The target is a DUF433 domain-containing protein from Alphaproteobacteria.

Target sequence: MHAGPPTVADLRKVGRIKSQEIVAAIDFYLRDPTAGPYRFASGHRLDVAAIVASAISLEQVAHRSGPQENAFRIALATAVMAACPTPP

Starting nanobody, numbered sequentially along the chain: EVKLVESGGGLVQPGGSLRLSCAASGSIDDLVAIGWYRQTPGKQRDLVADIILGEYISYGDSVKGRFTISRDNTKNTVYLQMNSLKPEDTAVYYCYGLDESRRHYWGQGTQVTVSS

In silico complex, binder last:
Amino acid sequence: MHAGPPTVADLRKVGRIKSQEIVAAIDFYLRDPTAGPYRFASGHRLDVAAIVASAISLEQVAHRSGPQENAFRIALATAVMAACPTPP
Amino acid sequence: EVKLVESGGGLVQPGGSLRLSCAASGSIDDLVAIGWYRQTPGKQRDLVADIILGEYISYGDSVKGRFTISRDNTKNTVYLQMNSLKPEDTAVYYCYGLDESRRHYWGQGTQVTVSS
């Protein structure tokens, strides 16, 4: 039973965050890791760089634009889906 | 929980085509990633193609331009269209899924044999 604040995955299932926005948040981080939190249309905010720092290994980050880019994107998508964004 | 069942494998001549299907028992909308891996005896499973969050599509280098992954959410099914098949494509093809709880799902595999 989930009793904590909603995750990105929870908000997606109820339609408050769309998959396109999740992909955009990831792409926003990839284009500029220093740009700060991403704001969803709902007003929720997510600091993807903080997720990377806490949940993604340094080895995986090194592969974010190389031959194993797909594995990095899967790891990041999974971590983002499990994260609890800041409410509006 | 998701169960994945592959179909569509078989024997085909070089240059031929096959279409693989992966039927899911649970909603594929709940998956972070879904796609196809293949394995030859004595080797690791290699990525063939996948779809991440229904948006990112990736292909293994050796299949780019020849294989196309697609999905039909109304049938809860993912497809792999394989064109211009080569003997090197001979393998067991596995449907693969990853959910938001980091659970991995694998089908039982379907054999594709490319031989004259």

All structures and binding effects here are model predictions, not experimental findings.

## Variant 1: Ser58→Thr

Ser58→Thr in the binder's CDR2 scores about level with the baseline, the best design so far. Threonine keeps a hydroxyl and, like serine, hydrogen-bonds to and rests against target Asn70. Its extra methyl adds no evident benefit, so serine stays.

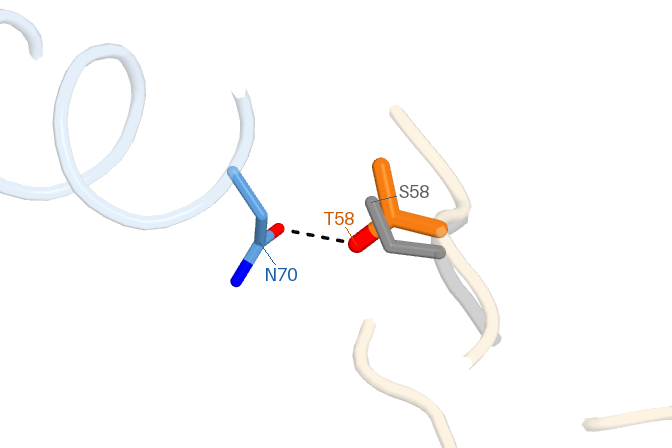
Ser58→Thr beside target Asn70, with the old side chain gray, the new one orange and the target blue. In every panel, a dashed line is a polar contact in that particular model; the description keeps to bonds found in a majority of the models.

## Variant 2: Glu55→Ser

In CDR2, Glu55→Ser is predicted to leave binding essentially unchanged and is not kept. Glutamate lies against target Val23, whereas the shorter serine only grazes Ser19, Gln20 and Val23. Binder Tyr56 also loses its hydrogen bonds to target Asp27 and the Val23 backbone, suggesting that these are dispensable.

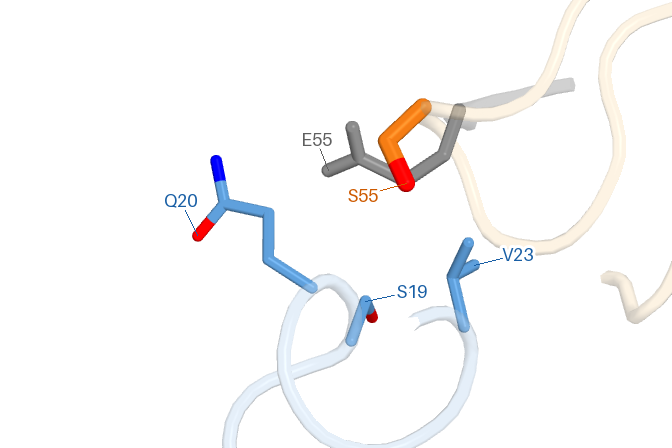
Glu55→Ser near target Ser19, Gln20 and Val23.

## Variant 3: Tyr56→Gly

With Tyr56→Gly in CDR2, the nanobody is about as likely to bind, by the model, and the baseline stands. Tyrosine packs against and hydrogen-bonds to target Val23 (through its backbone), Asp27 and Arg73; glycine gives up nearly all of this. Binder Ser58 gains a hydrogen bond to Arg73 and Glu55 reaches target Ser19, which may compensate.

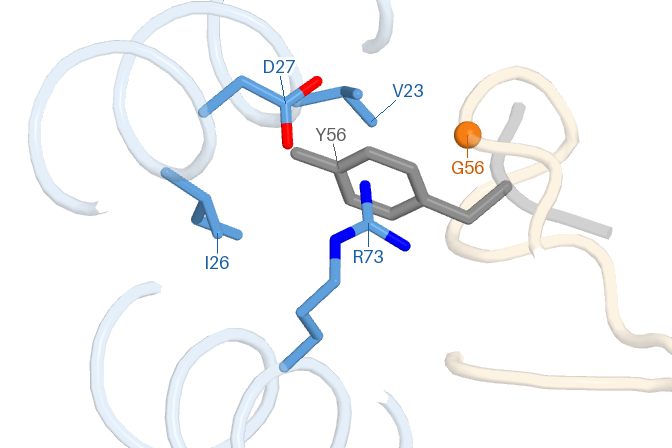
Tyr56→Gly with target Val23, Ile26, Asp27 and Arg73.

## Variant 4: Arg102→Leu

The CDR3 substitution Arg102→Leu is expected to reduce affinity and is dropped. Both side chains touch target Thr78, but binder Val32 loses its packing on Ala77 and Thr78, while binder Glu100 trades target Ala9 for a salt bridge with Arg12. A branched, nonpolar residue may seat the loops less well than a long, basic one.

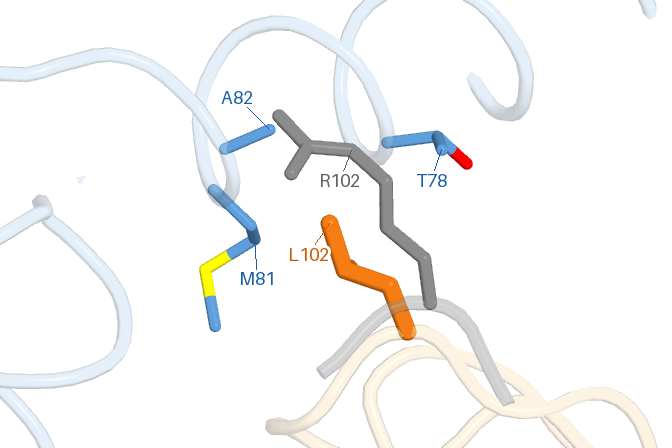
Arg102→Leu near target Thr78, Met81 and Ala82, with the old binder laid onto the new pose.

## Variant 5: Leu53→Phe

Leu53→Phe in CDR2 scores far below the baseline. Leucine sits in a hydrophobic patch formed by target Ile22, Val23, Ala77 and Met81. With phenylalanine the model finds no reliable binding arrangement, perhaps because the rigid ring is too bulky there.

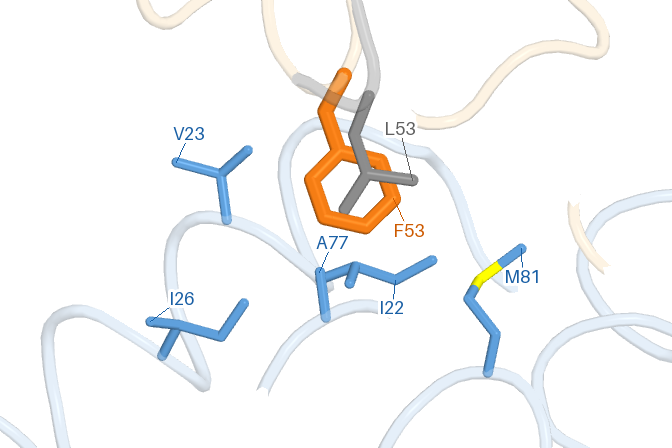
Leu53→Phe with target Ile22, Val23, Ile26, Ala77 and Met81.

## Variant 6: Asp50→Met

Asp50→Met, also in CDR2, is predicted to diminish binding. Aspartate accepts a hydrogen bond from target Asn70, while methionine merely brushes Ile74, and binder Tyr56 loses contacts with Val23 and Asp27. Since similar Tyr56 losses are tolerated in earlier variants, the missing Asn70 bond is the likelier cause.

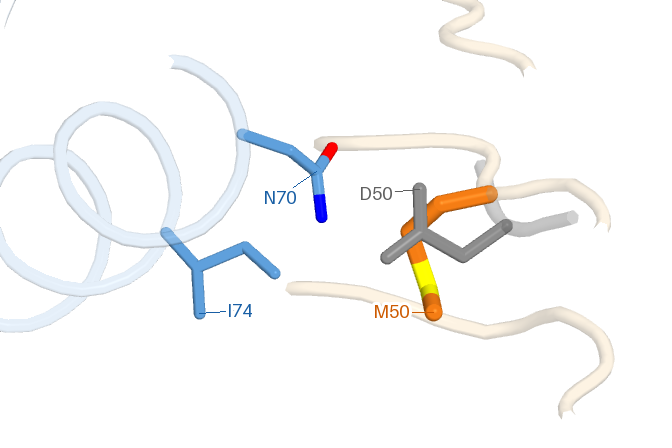
Asp50→Met beside target Asn70 and Ile74.

## Variant 7: Ser58→Glu

Ser58→Glu makes the nanobody less likely to bind, by the model. Serine hydrogen-bonds to target Asn70, but the glutamate variant's placement is too uncertain to read contacts from. A longer, charged side chain may not fit where a small hydroxyl does.

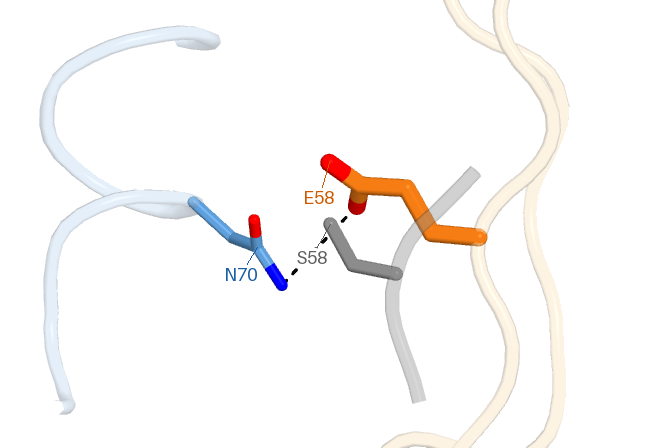
Ser58→Glu near target Asn70.

## Variant 8: Leu53→Thr

Leu53→Thr is expected to reduce affinity sharply, and no dependable pose emerges. Shorter and more polar than leucine, threonine probably cannot cover the target's hydrophobic patch. Together with the phenylalanine result, this suggests that both size and shape matter at position 53.

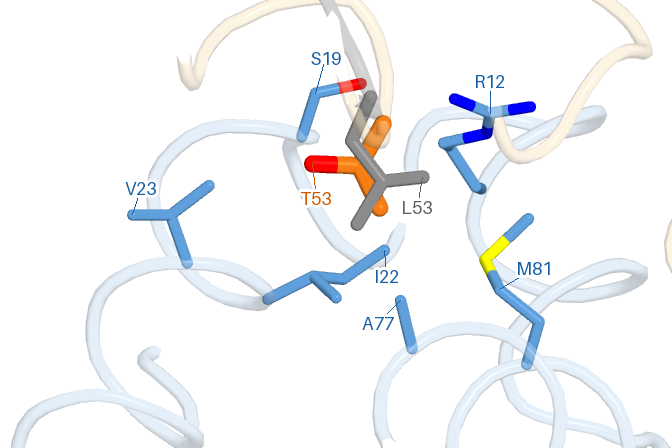
Leu53→Thr with target residues including Ile22, Val23, Ala77 and Met81.

## Variant 9: Glu100→Trp

In CDR3, Glu100→Trp scores below the baseline. Glutamate touches target Ala9, whereas tryptophan spreads across Arg12, Ser19, Ile22, Val23 and Met81, and the nanobody shifts. Binder Asp29 loses its backbone hydrogen bond to Arg12, and Val32 leaves Ala77 and Thr78. The ring seems to gain its contacts at CDR1's expense, and the starting design remains the baseline.

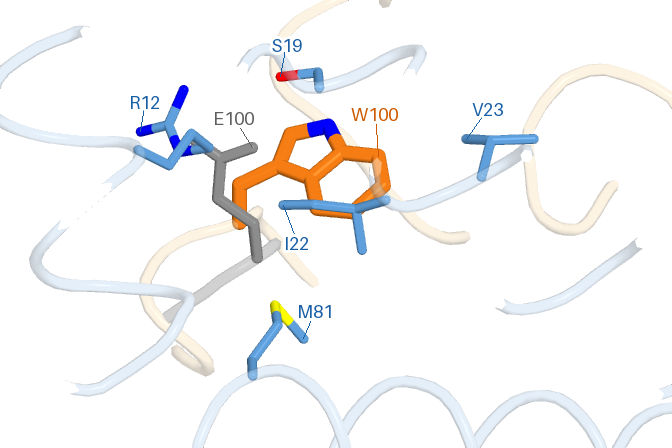
Glu100→Trp among target Arg12, Ser19, Ile22, Val23 and Met81, with the old binder laid onto the new pose.

## Variant 10: Ala33→Val

Ala33→Val in CDR1 is predicted to boost binding and becomes the baseline. Both residues meet target Ile74, but valine's two extra carbons plausibly fit that hydrophobic side chain more snugly. The gain comes even though binder Leu53 loses contact with Ile22 and Tyr56 loses its hydrogen bond to Arg73.

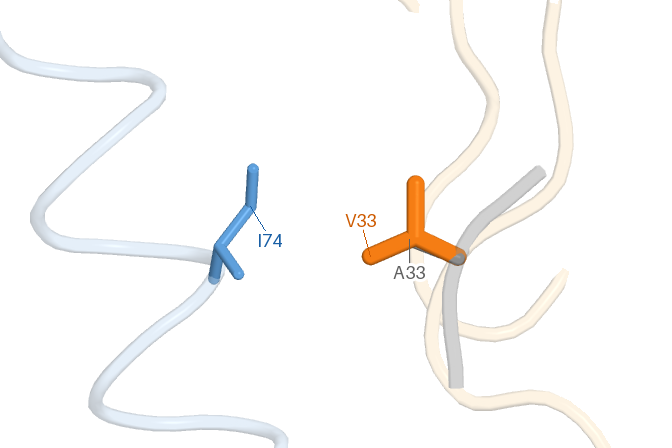
Ala33→Val against target Ile74.

## Variant 11: Ser101→Arg and Arg102→Lys

Together, Ser101→Arg and Arg102→Lys in CDR3 are expected to enhance affinity, and both carry forward. Neither residue at position 101 touches the target consistently, and lysine takes over arginine's contact with target Thr78. Binder Glu100 gains Ala82, while Ser58 packs less against Asn70. These small changes do not clearly explain the gain, and neither substitution can be credited alone.

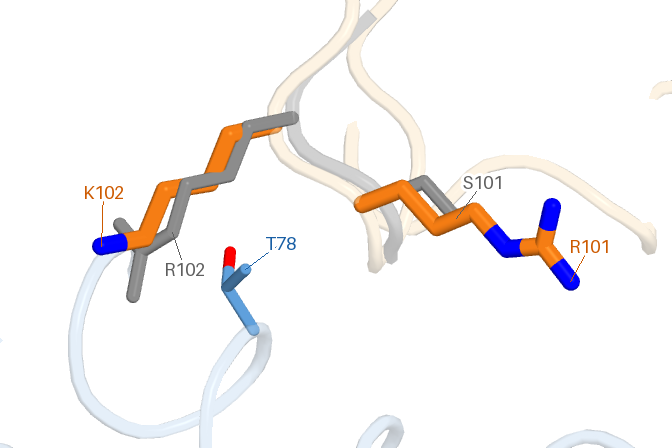
Ser101→Arg and Arg102→Lys, shown with target Thr78.

## Variant 12: Ser58→Arg

By the model, Ser58→Arg is far less likely to bind than the new baseline. Arginine still hydrogen-bonds to target Asn70 and also packs against it, but binder Asp50 loses its own bond there. Binder Ile52 loses contact with Arg73, and the salt bridge from binder Asp30 to target Arg12 disappears. The long side chain appears to unsettle the surrounding interface.

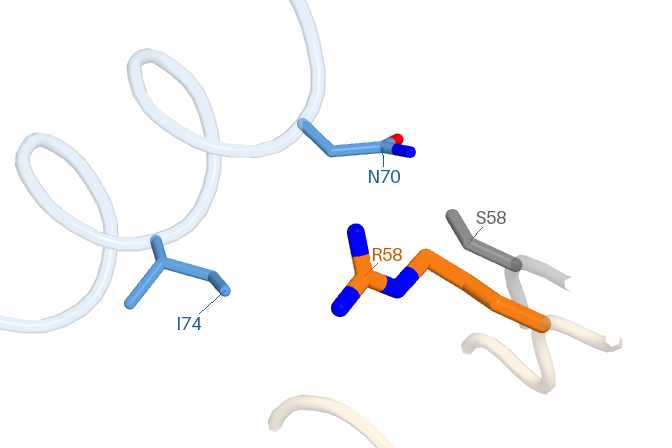
Ser58→Arg near target Asn70 and Ile74.

## Variant 13: Asp29→Thr

Asp29→Thr in CDR1 leaves predicted affinity about the same and is not adopted. This position hydrogen-bonds to target Arg12 through its backbone, which threonine does equally well, so the side chain probably matters little.

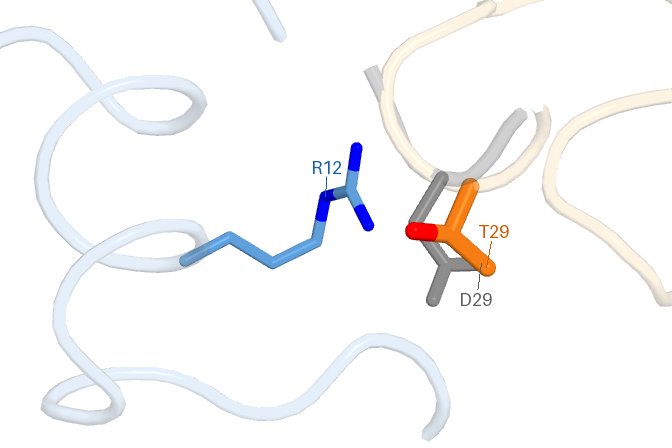
Asp29→Thr beside target Arg12.

## Variant 14: Ser58→Thr

On the current baseline, Ser58→Thr again scores about level. Threonine preserves the hydrogen bond to target Asn70 and adds some packing against it. Either small hydroxyl residue seems to serve, and serine is retained.

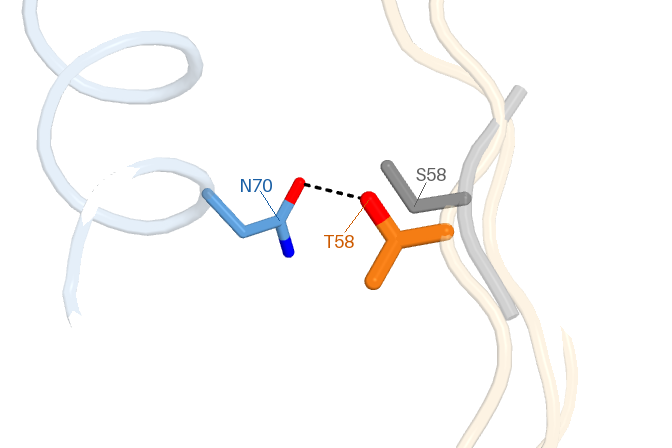
Ser58→Thr with target Asn70.

## Variant 15: Val32→Ser and Glu100→Leu

Pairing Val32→Ser in CDR1 with Glu100→Leu in CDR3 is predicted to diminish binding greatly. Valine covers target Ala77, Thr78 and Met81; serine reaches only Thr78, albeit with a hydrogen bond. Leucine keeps Met81 but loses glutamate's contacts with Ala9 and Ala82, and binder Asp30 loses its salt bridge to Arg12. Reduced nonpolar packing is a plausible cause, though the two substitutions cannot be separated.

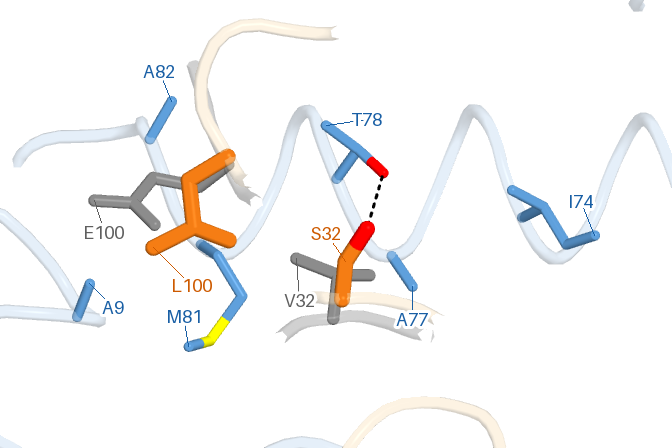
Val32→Ser and Glu100→Leu with target Ala9, Ile74, Ala77, Thr78, Met81 and Ala82.

## Variant 16: Glu55→Arg

Glu55→Arg scores above the baseline and replaces it. Arginine keeps the contact with target Val23 and adds a salt bridge to Asp27, while binder Leu53 and Tyr56 come away from Val23. Because serine here makes no predicted difference, the benefit probably comes from the new charge pair more than from removing glutamate.

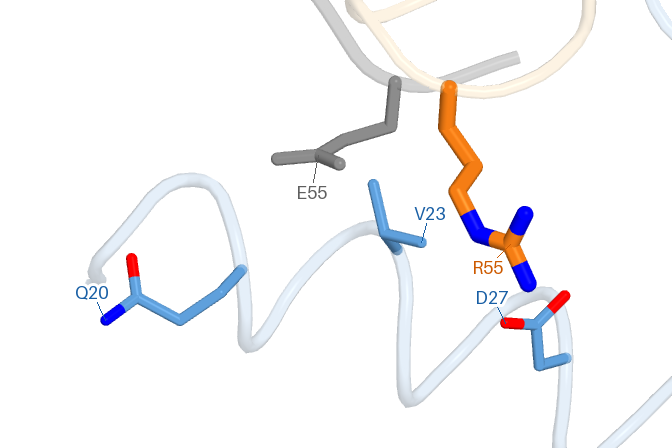
Glu55→Arg near target Gln20, Val23 and Asp27.

## Variant 17: Ser58→His and Asp99→Leu

Ser58→His, combined with Asp99→Leu in CDR3, is expected to reduce affinity. Histidine touches target Asn70 without serine's hydrogen bond, and leucine loses aspartate's faint contact with Thr78. Binder Arg55 loses its salt bridge, and Val32 leaves Thr78 and Met81. The result fits a preference for small residues at position 58, but Leu99 may also contribute.

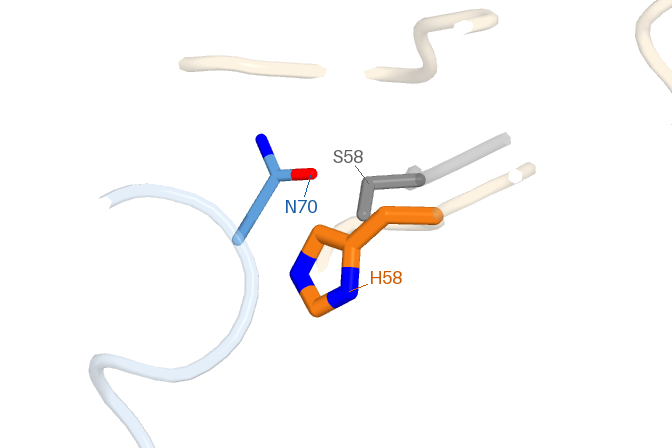
Ser58→His beside target Asn70.

## Variant 18: Ile52→Glu

A large predicted drop in binding follows Ile52→Glu in CDR2. Glutamate keeps isoleucine's contacts with target Arg73 and Ile74 and even forms a salt bridge to Arg73. The likely cost is placing a charge against hydrophobic Ile74, where shedding water may take more energy than the salt bridge returns.

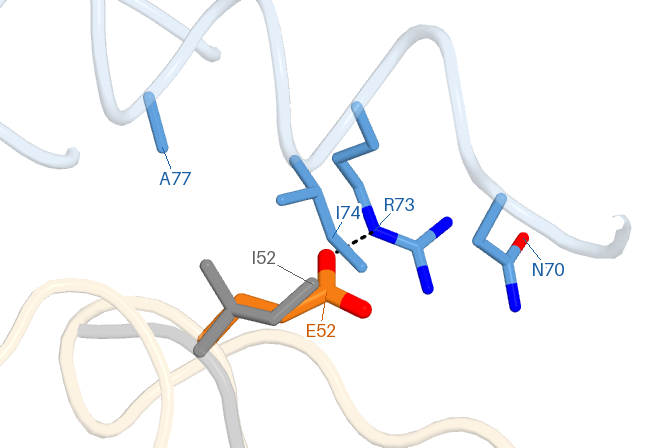
Ile52→Glu with target Asn70, Arg73, Ile74 and Ala77.

## Variant 19: Asp50→His and Tyr56→His

The combination of Asp50→His and Tyr56→His scores far below the baseline. His50 only skims target Asn70 and Ile74, losing aspartate's hydrogen bond. His56 hydrogen-bonds to Arg73 but gives up tyrosine's contacts with Ile26 and Asp27. The earlier single substitutions point toward position 50, although this pair cannot settle the question.

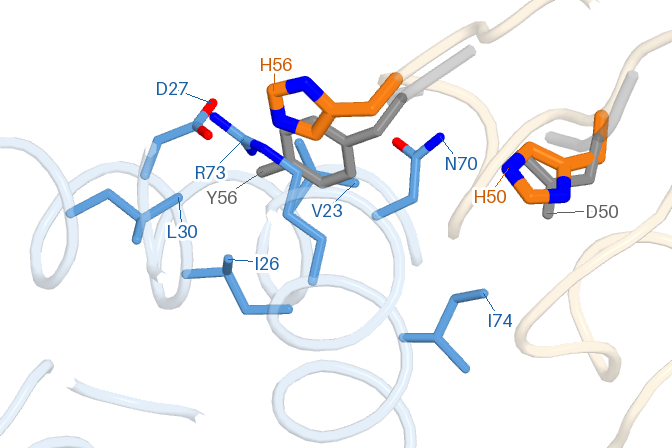
Asp50→His and Tyr56→His with target residues including Ile26, Asp27, Asn70, Arg73 and Ile74.

## Final design and the target's preferences

The best design is variant 16, carrying Ala33→Val, Glu55→Arg, Ser101→Arg and Arg102→Lys. It scores far above the starting nanobody, and its interface is predicted with confidence.

Final sequence: EVKLVESGGGLVQPGGSLRLSCAASGSIDDLVVIGWYRQTPGKQRDLVADIILGRYISYGDSVKGRFTISRDNTKNTVYLQMNSLKPEDTAVYYCYGLDERKRHYWGQGTQVTVSS

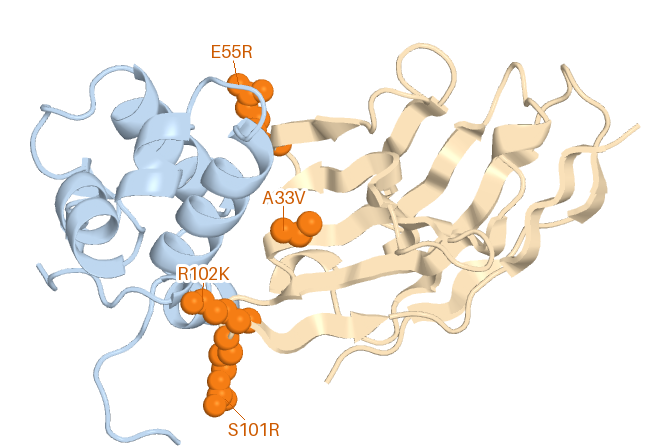
The final complex, with the target pale blue, the binder pale orange and the changed side chains as orange spheres.

The predictions favor aliphatic side chains against the target's helices: binder Val33 and Ile52 on Ile74, Leu53 on Ala77 and Met81, and probably Val32 on Ala77, Thr78 and Met81.

Around this core, they favor Asp50 and a serine or threonine at 58 to hydrogen-bond with target Asn70, and Arg55 to pair with target Asp27. Binder Asp30 pairs with target Arg12, though it is never varied. In CDR3, the preferred set is Glu100, Arg101 and Lys102, with the lysine on target Thr78. Positions 29 and 56 appear more forgiving, despite Tyr56's many contacts.

The model disfavors a charge at 52, a ring or small polar residue at 53, long side chains at 58, loss of Asp50, tryptophan at 100 and leucine at 102. An added contact appears to help only when it suits the local chemistry and leaves the core seated.